# Designing a minibinder against a PemK-like protein

The target is a PemK-like protein from Acidithiobacillus. The site spans one face of a helix, nearby strands and several loops, mixing hydrophobic and charged side chains. All structures and binding outcomes here come from computer prediction, not measurement.

Target sequence: MNIERMDPGDVVYGPFPAKVIKDATKMNHYCLVLSVDRDSGLFLAAIGTSNHIDSSPLPTELLVSRQEDIRKAKLKKPTRFDVSEMAWLSADVFVECGNIRFSQKLIYGFFKSCKAAGLLKEEEYD

Starting binder, 91 residues: MSALEKVKKYGLTRVPRLLRLLEEGEITEEELNKFARIMIDGNPKLMEDYMKVVKRLGLDEEDAEDFMTLVFNYAVEAMMASYLRSRGRRR

Structure prediction before any mutation:
């Protein structure tokens, strides 16, 4: 997809490096877009998995498991996004799906998981 | 940097109506900063305040979704450290 059309909170589908070595037919994953660097043409992807979906999410994970949320995010199944497992990737080989910006709960979960992963500045509390 | 300059930097130029509203001051930098803060803090008033702006500006569904996207981009770029963009820069 075109990097200029990509936004944080997007859900995209494509290859994630951590999985490429293990299984070429299953190298593609749903990923959550955390940030977009338009100067470099790269985006920061958090890996999505449907494994262990019954387990409670870790503080660095955003779980999309309600059926309405899955449908609106244009996921095919319940997905957990691990914000601590990320890579800068090229948008060229990714397909646009949906986003999580429709739900205040998912929006908050996005920033909460980023905070737990150390990606959010603590604010200007000085 | 002005809100207009930040919006252009974040790559949200595909929504000319929103850019015009920023240029005319119908959406202010203070308002964007407020939305970014309540978004990050998980304030339940986010959707209420968002809908007030949508009604005030007369945004249709598509423009309203683009406004949410604008605020989200603004929150990420203005409030989150670009930590990971700089982290792997040397290798």
């Amino acid at each position: 997809m075109n990097i200029e059309r990509m936004d944080p909170g997007d859900v995209v589908y494509g290859p994630f490096p951590a999985k490429v070595i293990k299984d070429a037919t299953k190298m593609n994953h749903y990923c959550l877009v955390l940030s977009v660097d338009r100067d470099s043409g790269l985006f920061l992807a958090a890996i999505g998995t449907s494994n262990h979906i019954d387990s409670s999410p870790l503080p660095t994970e955003l779980l999309v498991s309600r059926q309405e949320d899955i449908r609106k995010a244009k996921l095919k199944k319940p997905t957990r996004f691990d914000v601590s497992e990320m890579a800068w990737l090229s948008a060229d080989v990714f397909v646009e799906c949906g986003n999580i910006r429709f739900s205040q709960k998912l929006i908050y979960g996005f920033f909460k998981s980023c905070k737990a992963a150390g990606l959010l500045k603590e604010e200007e509390y000085d | 940097m002005s809100a207009l300059e930040k919006v252009k930097k974040y790559g949200l130029t595909r929504v000319p109506r929103l850019l015009r509203l920023l240029e005319e001051g119908e959406i202010t930098e203070e308002e964007l900063n407020k939305f970014a803060r309540i978004m990050i803090d998980g304030n339940p008033k986010l959707m209420e305040d968002y809908m007030k702006v949508v009604k005030r500006l007369g945004l249709d569904e598509e423009d309203a979704e683009d406004f949410m996207t604008l605020v989200f981009n603004y929150a990420v770029e203005a409030m989150m450290a670009s930590y990971l963009r700089s982290r792997g820069r040397r290798r």

Every change is made in the binder. Each candidate is compared with the parent sequence, the best design up to that point.

## The binder's C-terminal end

Binder A78, in helix 5, has no lasting contact with the target. What does A78→K do?

The candidate ranks higher and becomes the parent sequence. K78 finds no lasting partner either, so the contacts leave the gain unexplained.

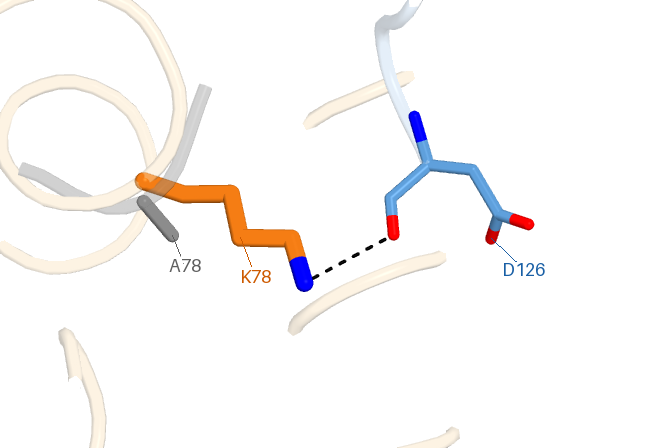
A78→K near target D126, with the old side chain gray, the new one orange and the target blue. In every panel, a dashed line is a polar contact in that particular model; the description keeps to bonds found in a majority of the models.

Binder I40 rests on target F111 and Y125, Y83 on G118 and L119, and L84 on L44, while R85 is free. What follows from I40→V, Y83→F, L84→R and R85→Y?

The ranking is essentially unchanged, and the parent stays. V40 keeps the same partners. F83 loses a hydrogen bond to the backbone of target G118 but lies against W88 and L119. R84 grazes W88, and Y85 stays free. Gains and losses may cancel.

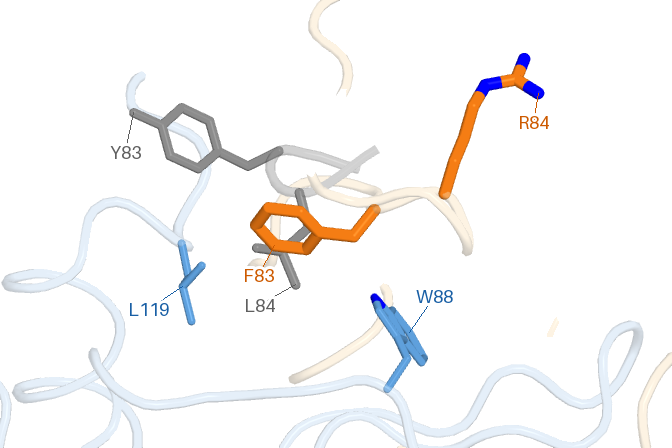
Y83→F and L84→R beside target W88 and L119, with the old binder overlaid on the new pose.

## Helix 3 and the loop after it

Binder M39 lies against target I107 and F111, I40 meets F111 and Y125, and E65 has no partner. How do M39→F, I40→M and E65→R fare?

This candidate ranks far lower and is dropped. F39 keeps both partners, M40 adds target L120 and K115, and R65 stays free. However, the pose shifts, and binder G42 and L46 lose their contacts with the target helix. Added bulk may displace the binder, though no single change can be blamed.

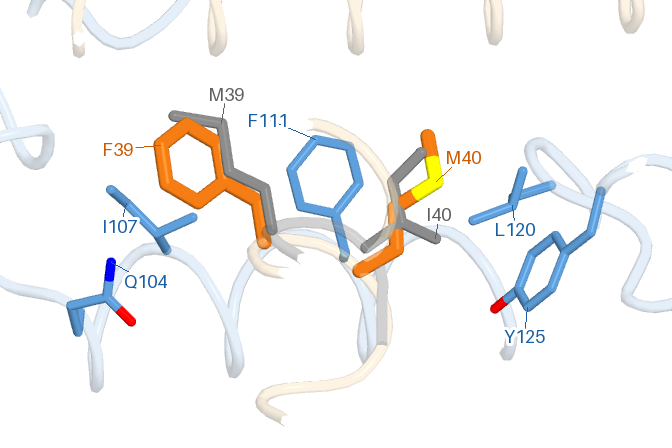
M39→F and I40→M among target Q104, I107, F111, L120 and Y125.

Binder N43 brushes target Q104, while E65 and V71 make no stable contact. What about N43→D, E65→R and V71→L?

Together they are predicted to stabilize the complex, and all three carry forward. D43 still only brushes Q104 and the other two remain free, so the contacts offer no reason.

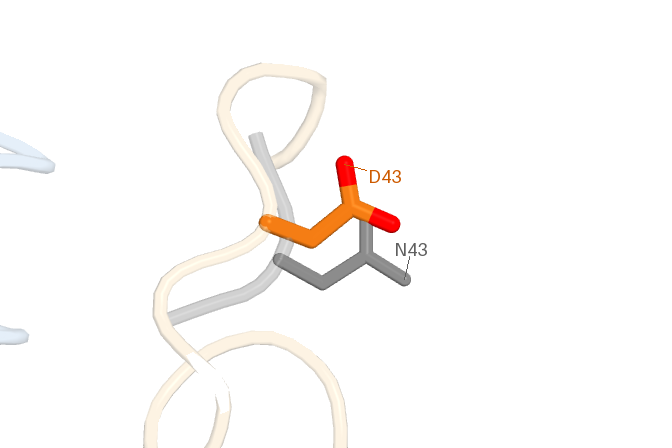
N43→D, with no target residue near enough to draw.

What happens with M39→V alone, where the binder's methionine covers target I107 and F111?

The complex is predicted to be strongly destabilized, so M39 stays. Valine reaches only F111. A long, flexible side chain probably fits across both residues in a way that a short, branched one cannot.

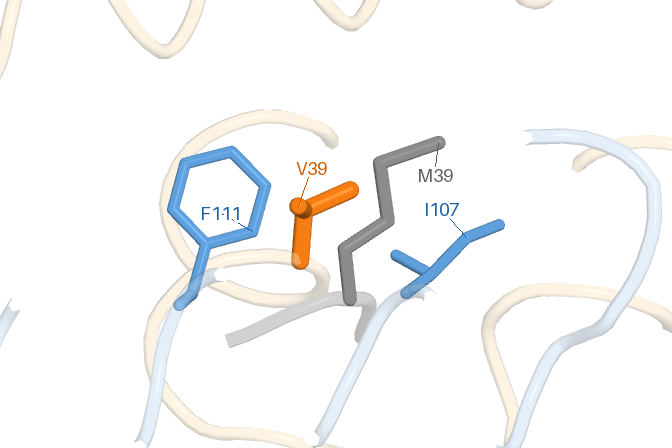
M39→V beside target I107 and F111.

## The central patch and its rim

Binder F72 sits among target P8, G9, I100, R101, I107, F110 and F111. R14 forms a salt bridge with target D7, K78 touches Y125, and R87 touches W88. What comes of R14→Q, F72→H, K78→R and R87→A?

The candidate ranks much worse and is discarded. No reliable pose emerges, so new contacts cannot be read. A polar histidine in a largely hydrophobic pocket is a plausible cause, but so is the loss of the salt bridge.

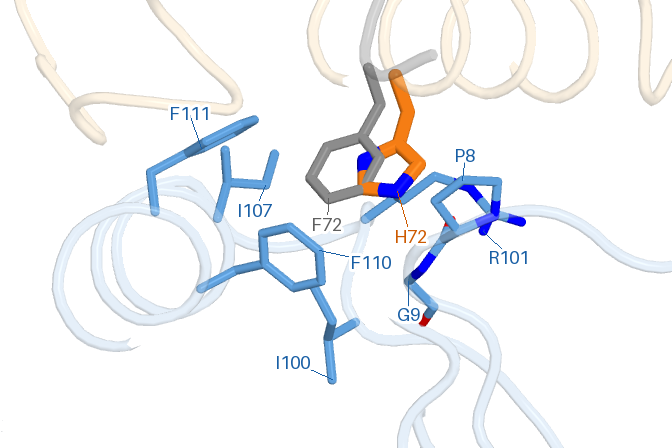
F72→H overlaid on the parent's pose, among target P8, I107, F110 and F111.

Binder L84, in the tail, leans on target S35. How does L84→W compare?

It ranks about level and is not adopted. Tryptophan keeps S35 and adds target W88, but extra contact at this edge seems to count for little.

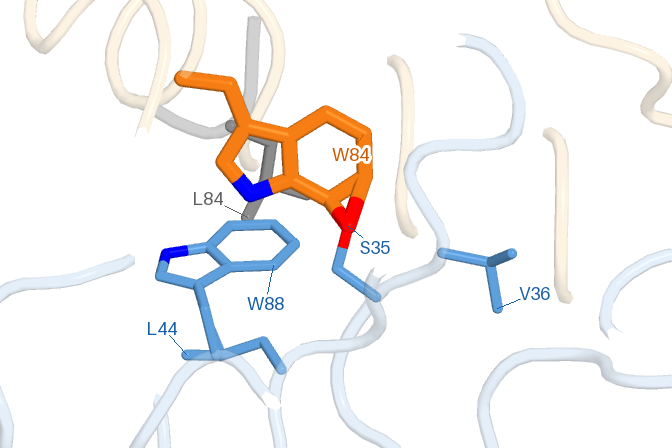
L84→W near target S35, V36, L44 and W88.

Binder D43 only skims target Q104. What is the effect of D43→A?

The candidate ranks lower, and aspartate stays. Backbone hydrogen bonds to Q104 now involve binder A43, P44 and M47 instead of G42. A small polar side chain may help shape this loop, since aspartate and asparagine can both cap the start of a helix.

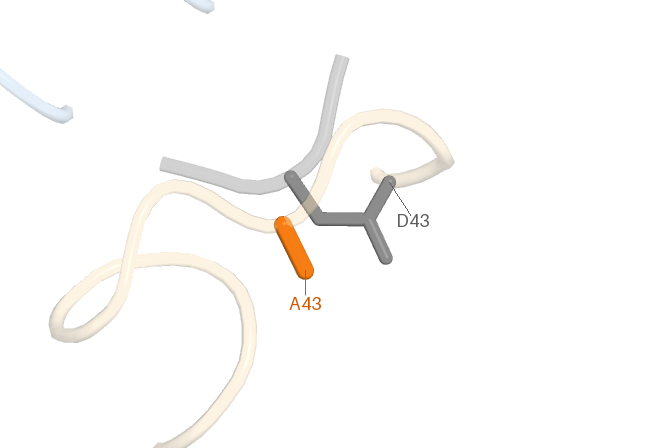
D43→A, with no target residue within drawing distance.

Binder L46, in helix 4, lies against target Q104 and I107. What does L46→R bring?

It is predicted to destabilize the complex greatly and is rejected. Arginine holds neither partner, and binder G42 loses its bond to Q104. A charged group is probably ill suited to covering the hydrophobic I107.

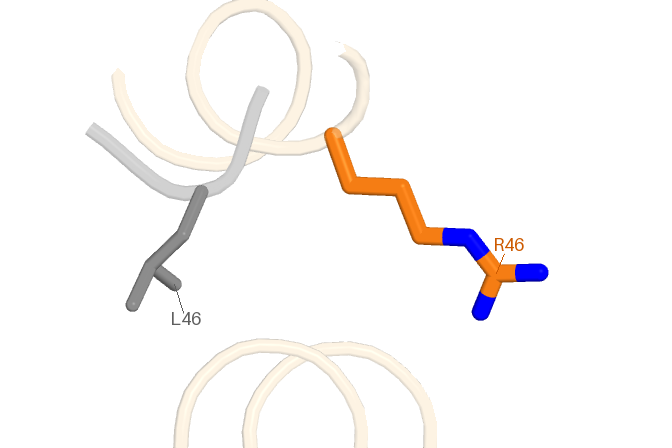
L46→R, with the old binder overlaid on the new pose and no target residue close enough to show.

How does F72→V fare alone, in the pocket lined by target P8, R101, I107, F110 and F111?

It ranks worse, so phenylalanine remains. Valine touches only P8 and R101. Hydrophobicity alone appears insufficient, as the pocket seems to need a side chain large enough to reach its far wall.

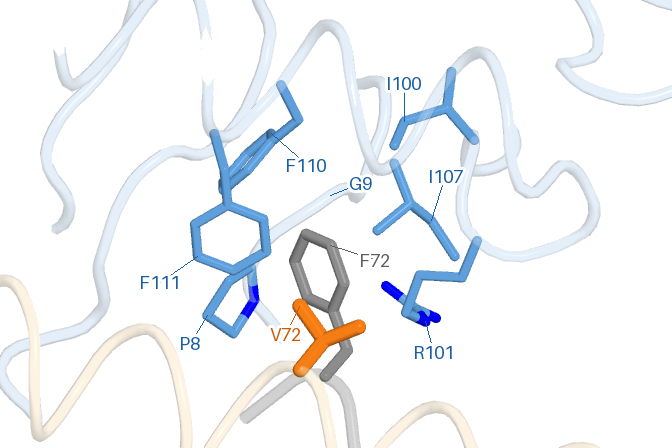
F72→V among target P8, R101, I107, F110 and F111.

Binder M68, a turn earlier in helix 5, rests on target R101. What follows from M68→R?

The ranking falls sharply, and the change is dropped. R68 hardly meets R101, while binder G42 loses target Q104 and L46 loses I107. Repulsion between the two arginines is a likely contributor.

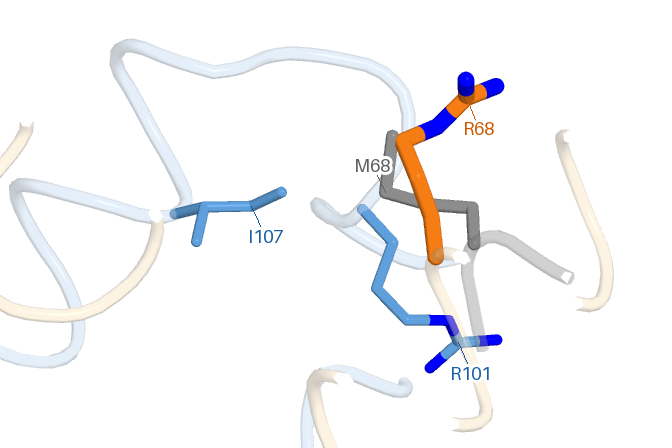
M68→R near target R101 and I107.

## The flanks of the target helix and the adjoining loops

Binder D41 grazes target Y108, G42 hydrogen-bonds through its backbone to Q104, P44 grazes Q104, and M68 meets R101. What do D41→S, G42→F, P44→F and M68→Q do?

They leave the ranking about where it was and are not kept. F42 lies against target Q104 and Y108, S41 still grazes Y108, and F44 and Q68 are free. Binder M39 and L46 lose contacts, perhaps offsetting the new ring. Neutral glutamine at 68 is tolerated, at least in this combination.

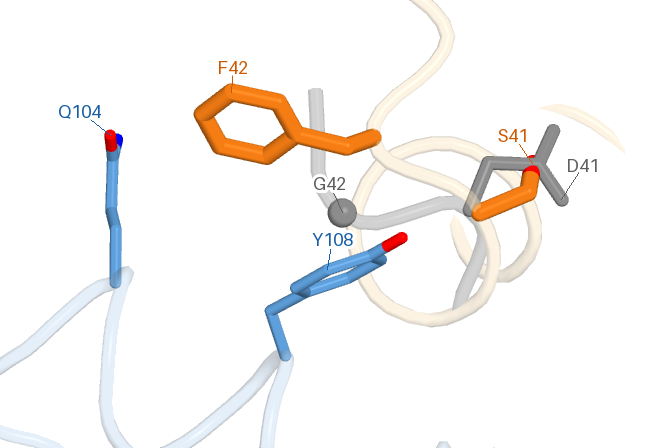
G42→F and D41→S beside target Q104 and Y108.

Binder V15, R17 and E31 have no lasting target contact, while I40 touches target F111. What results from V15→N, R17→K, E31→I and I40→E?

The candidate ranks better and becomes the parent sequence. The first three positions stay free, and E40 leaves F111 to skim Y108. Binder M47, Y50 and R65 now gather on target F102. That patch may outweigh the contacts lost by binder L46 and Y83, but no one change can claim the credit.

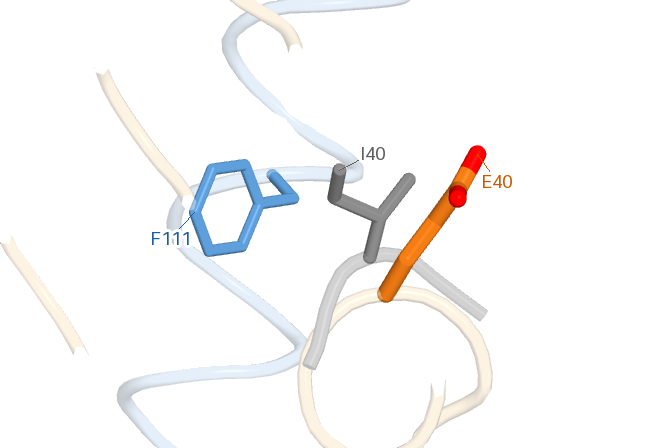
I40→E near target F111.

Binder E40 and D43 lightly touch target Y108 and Q104, respectively, and V76 sits on P8, F110 and F111. How do E40→I, D43→N and V76→M compare?

There is no clear difference in rank, so the parent stands. I40 regains target F111, N43 makes a backbone hydrogen bond to Y108, and M76 adds L34. The pose shifts and binder M47 and Y50 leave F102, suggesting an even trade.

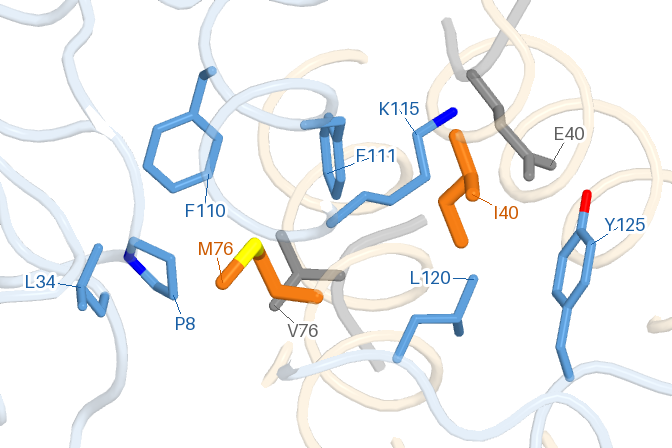
V76→M and E40→I among target P8, L34, F110, F111 and Y125.

Binder E40 and D41 both skim target Y108, and F72 fills the pocket beside F110 and F111. What about E40→I, D41→Y and F72→A?

This candidate ranks far worse and is set aside, with no trustworthy pose to inspect. Emptying the pocket is the likeliest cause, given the valine result, though the other changes may contribute.

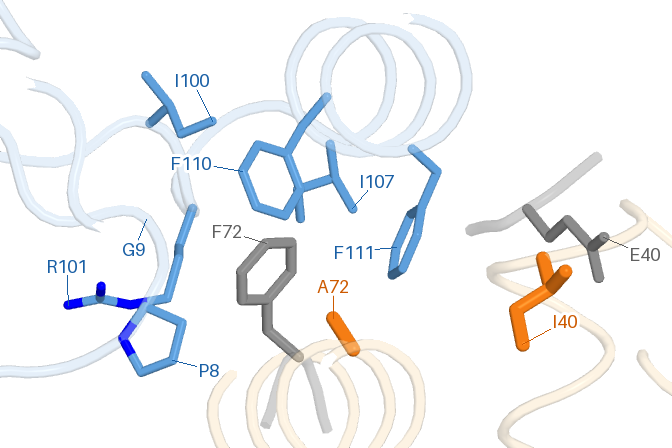
F72→A and E40→I with target P8, R101, I107, F110 and F111.

Binder G42 bonds to target Q104, R65 touches F102, S86 touches D37, and R87 contacts D37, L42 and W88. What comes of G42→N, R65→M, S86→F and R87→G?

The set is predicted to destabilize the complex and is dropped. N42 bonds to Q104 and touches Y108, but F86 and G87 only graze D37 and W88. Binder positions 47, 50, 65 and 68 all leave target F102. Losses at both flanks probably add up.

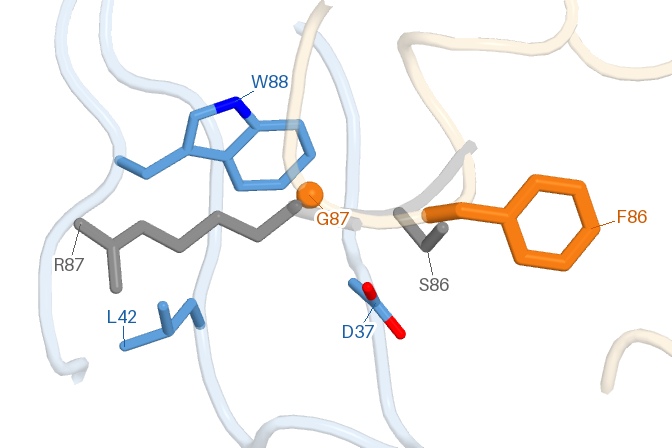
S86→F and R87→G near target D37, L42 and W88.

Binder M68 now lies against both target R101 and F102. What does M68→D do?

It ranks much lower, and methionine stays. Aspartate forms no salt bridge with R101 or any other lasting contact, and the pose shifts. Since both charges fare badly while glutamine is tolerated in combination, this position seems to favor an uncharged side chain.

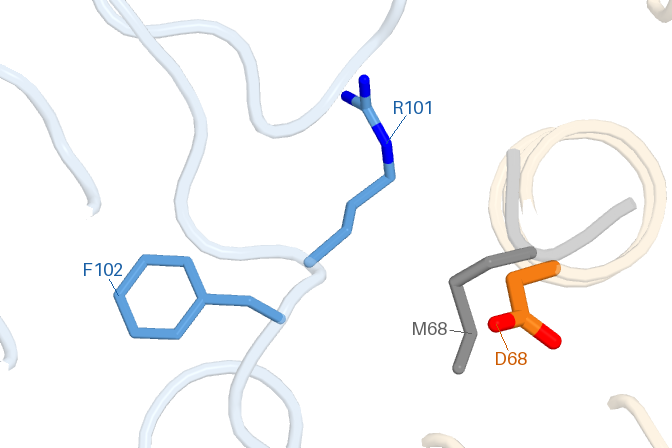
M68→D near target R101 and F102.

## What this target wants from a binder

The best design carries V15→N, R17→K, E31→I, I40→E, N43→D, E65→R, V71→L and A78→K. It ranks far higher than the start, and its interface is predicted with confidence.

Final binder: MSALEKVKKYGLTRNPKLLRLLEEGEITEEILNKFARIMEDGDPKLMEDYMKVVKRLGLDEEDARDFMTLLFNYAVEKMMASYLRSRGRRR

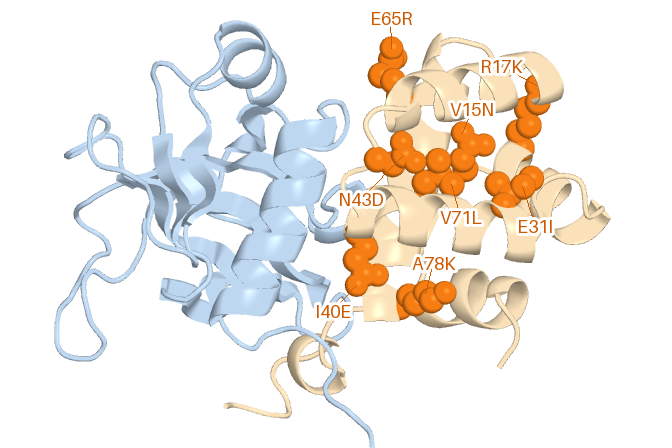
The final complex, with the target pale blue, the binder pale orange and the changed side chains as orange spheres.

The predictions favor a hydrophobic core on target P8, I107, F110 and F111. It calls for a large nonpolar ring at binder 72 and a long, flexible methionine at 39, with V76 alongside. They also favor leucine at 46 by target Q104, a small polar residue at 43, and an uncharged side chain at 68, preferably methionine against target R101 and F102.

Around this core, binder M47, Y50 and R65 cover target F102, R14 and N73 engage D7, and R87 reaches D37 and W88, although none of these is tested alone. Binder positions 40 and 84 appear more permissive.

The predictions argue against shrinking binder 39 or 72, placing arginine at 46, putting either charge at 68, or replacing D43 with alanine. Extra contacts at the rim bring no expected benefit on their own, particularly when they cost contacts elsewhere.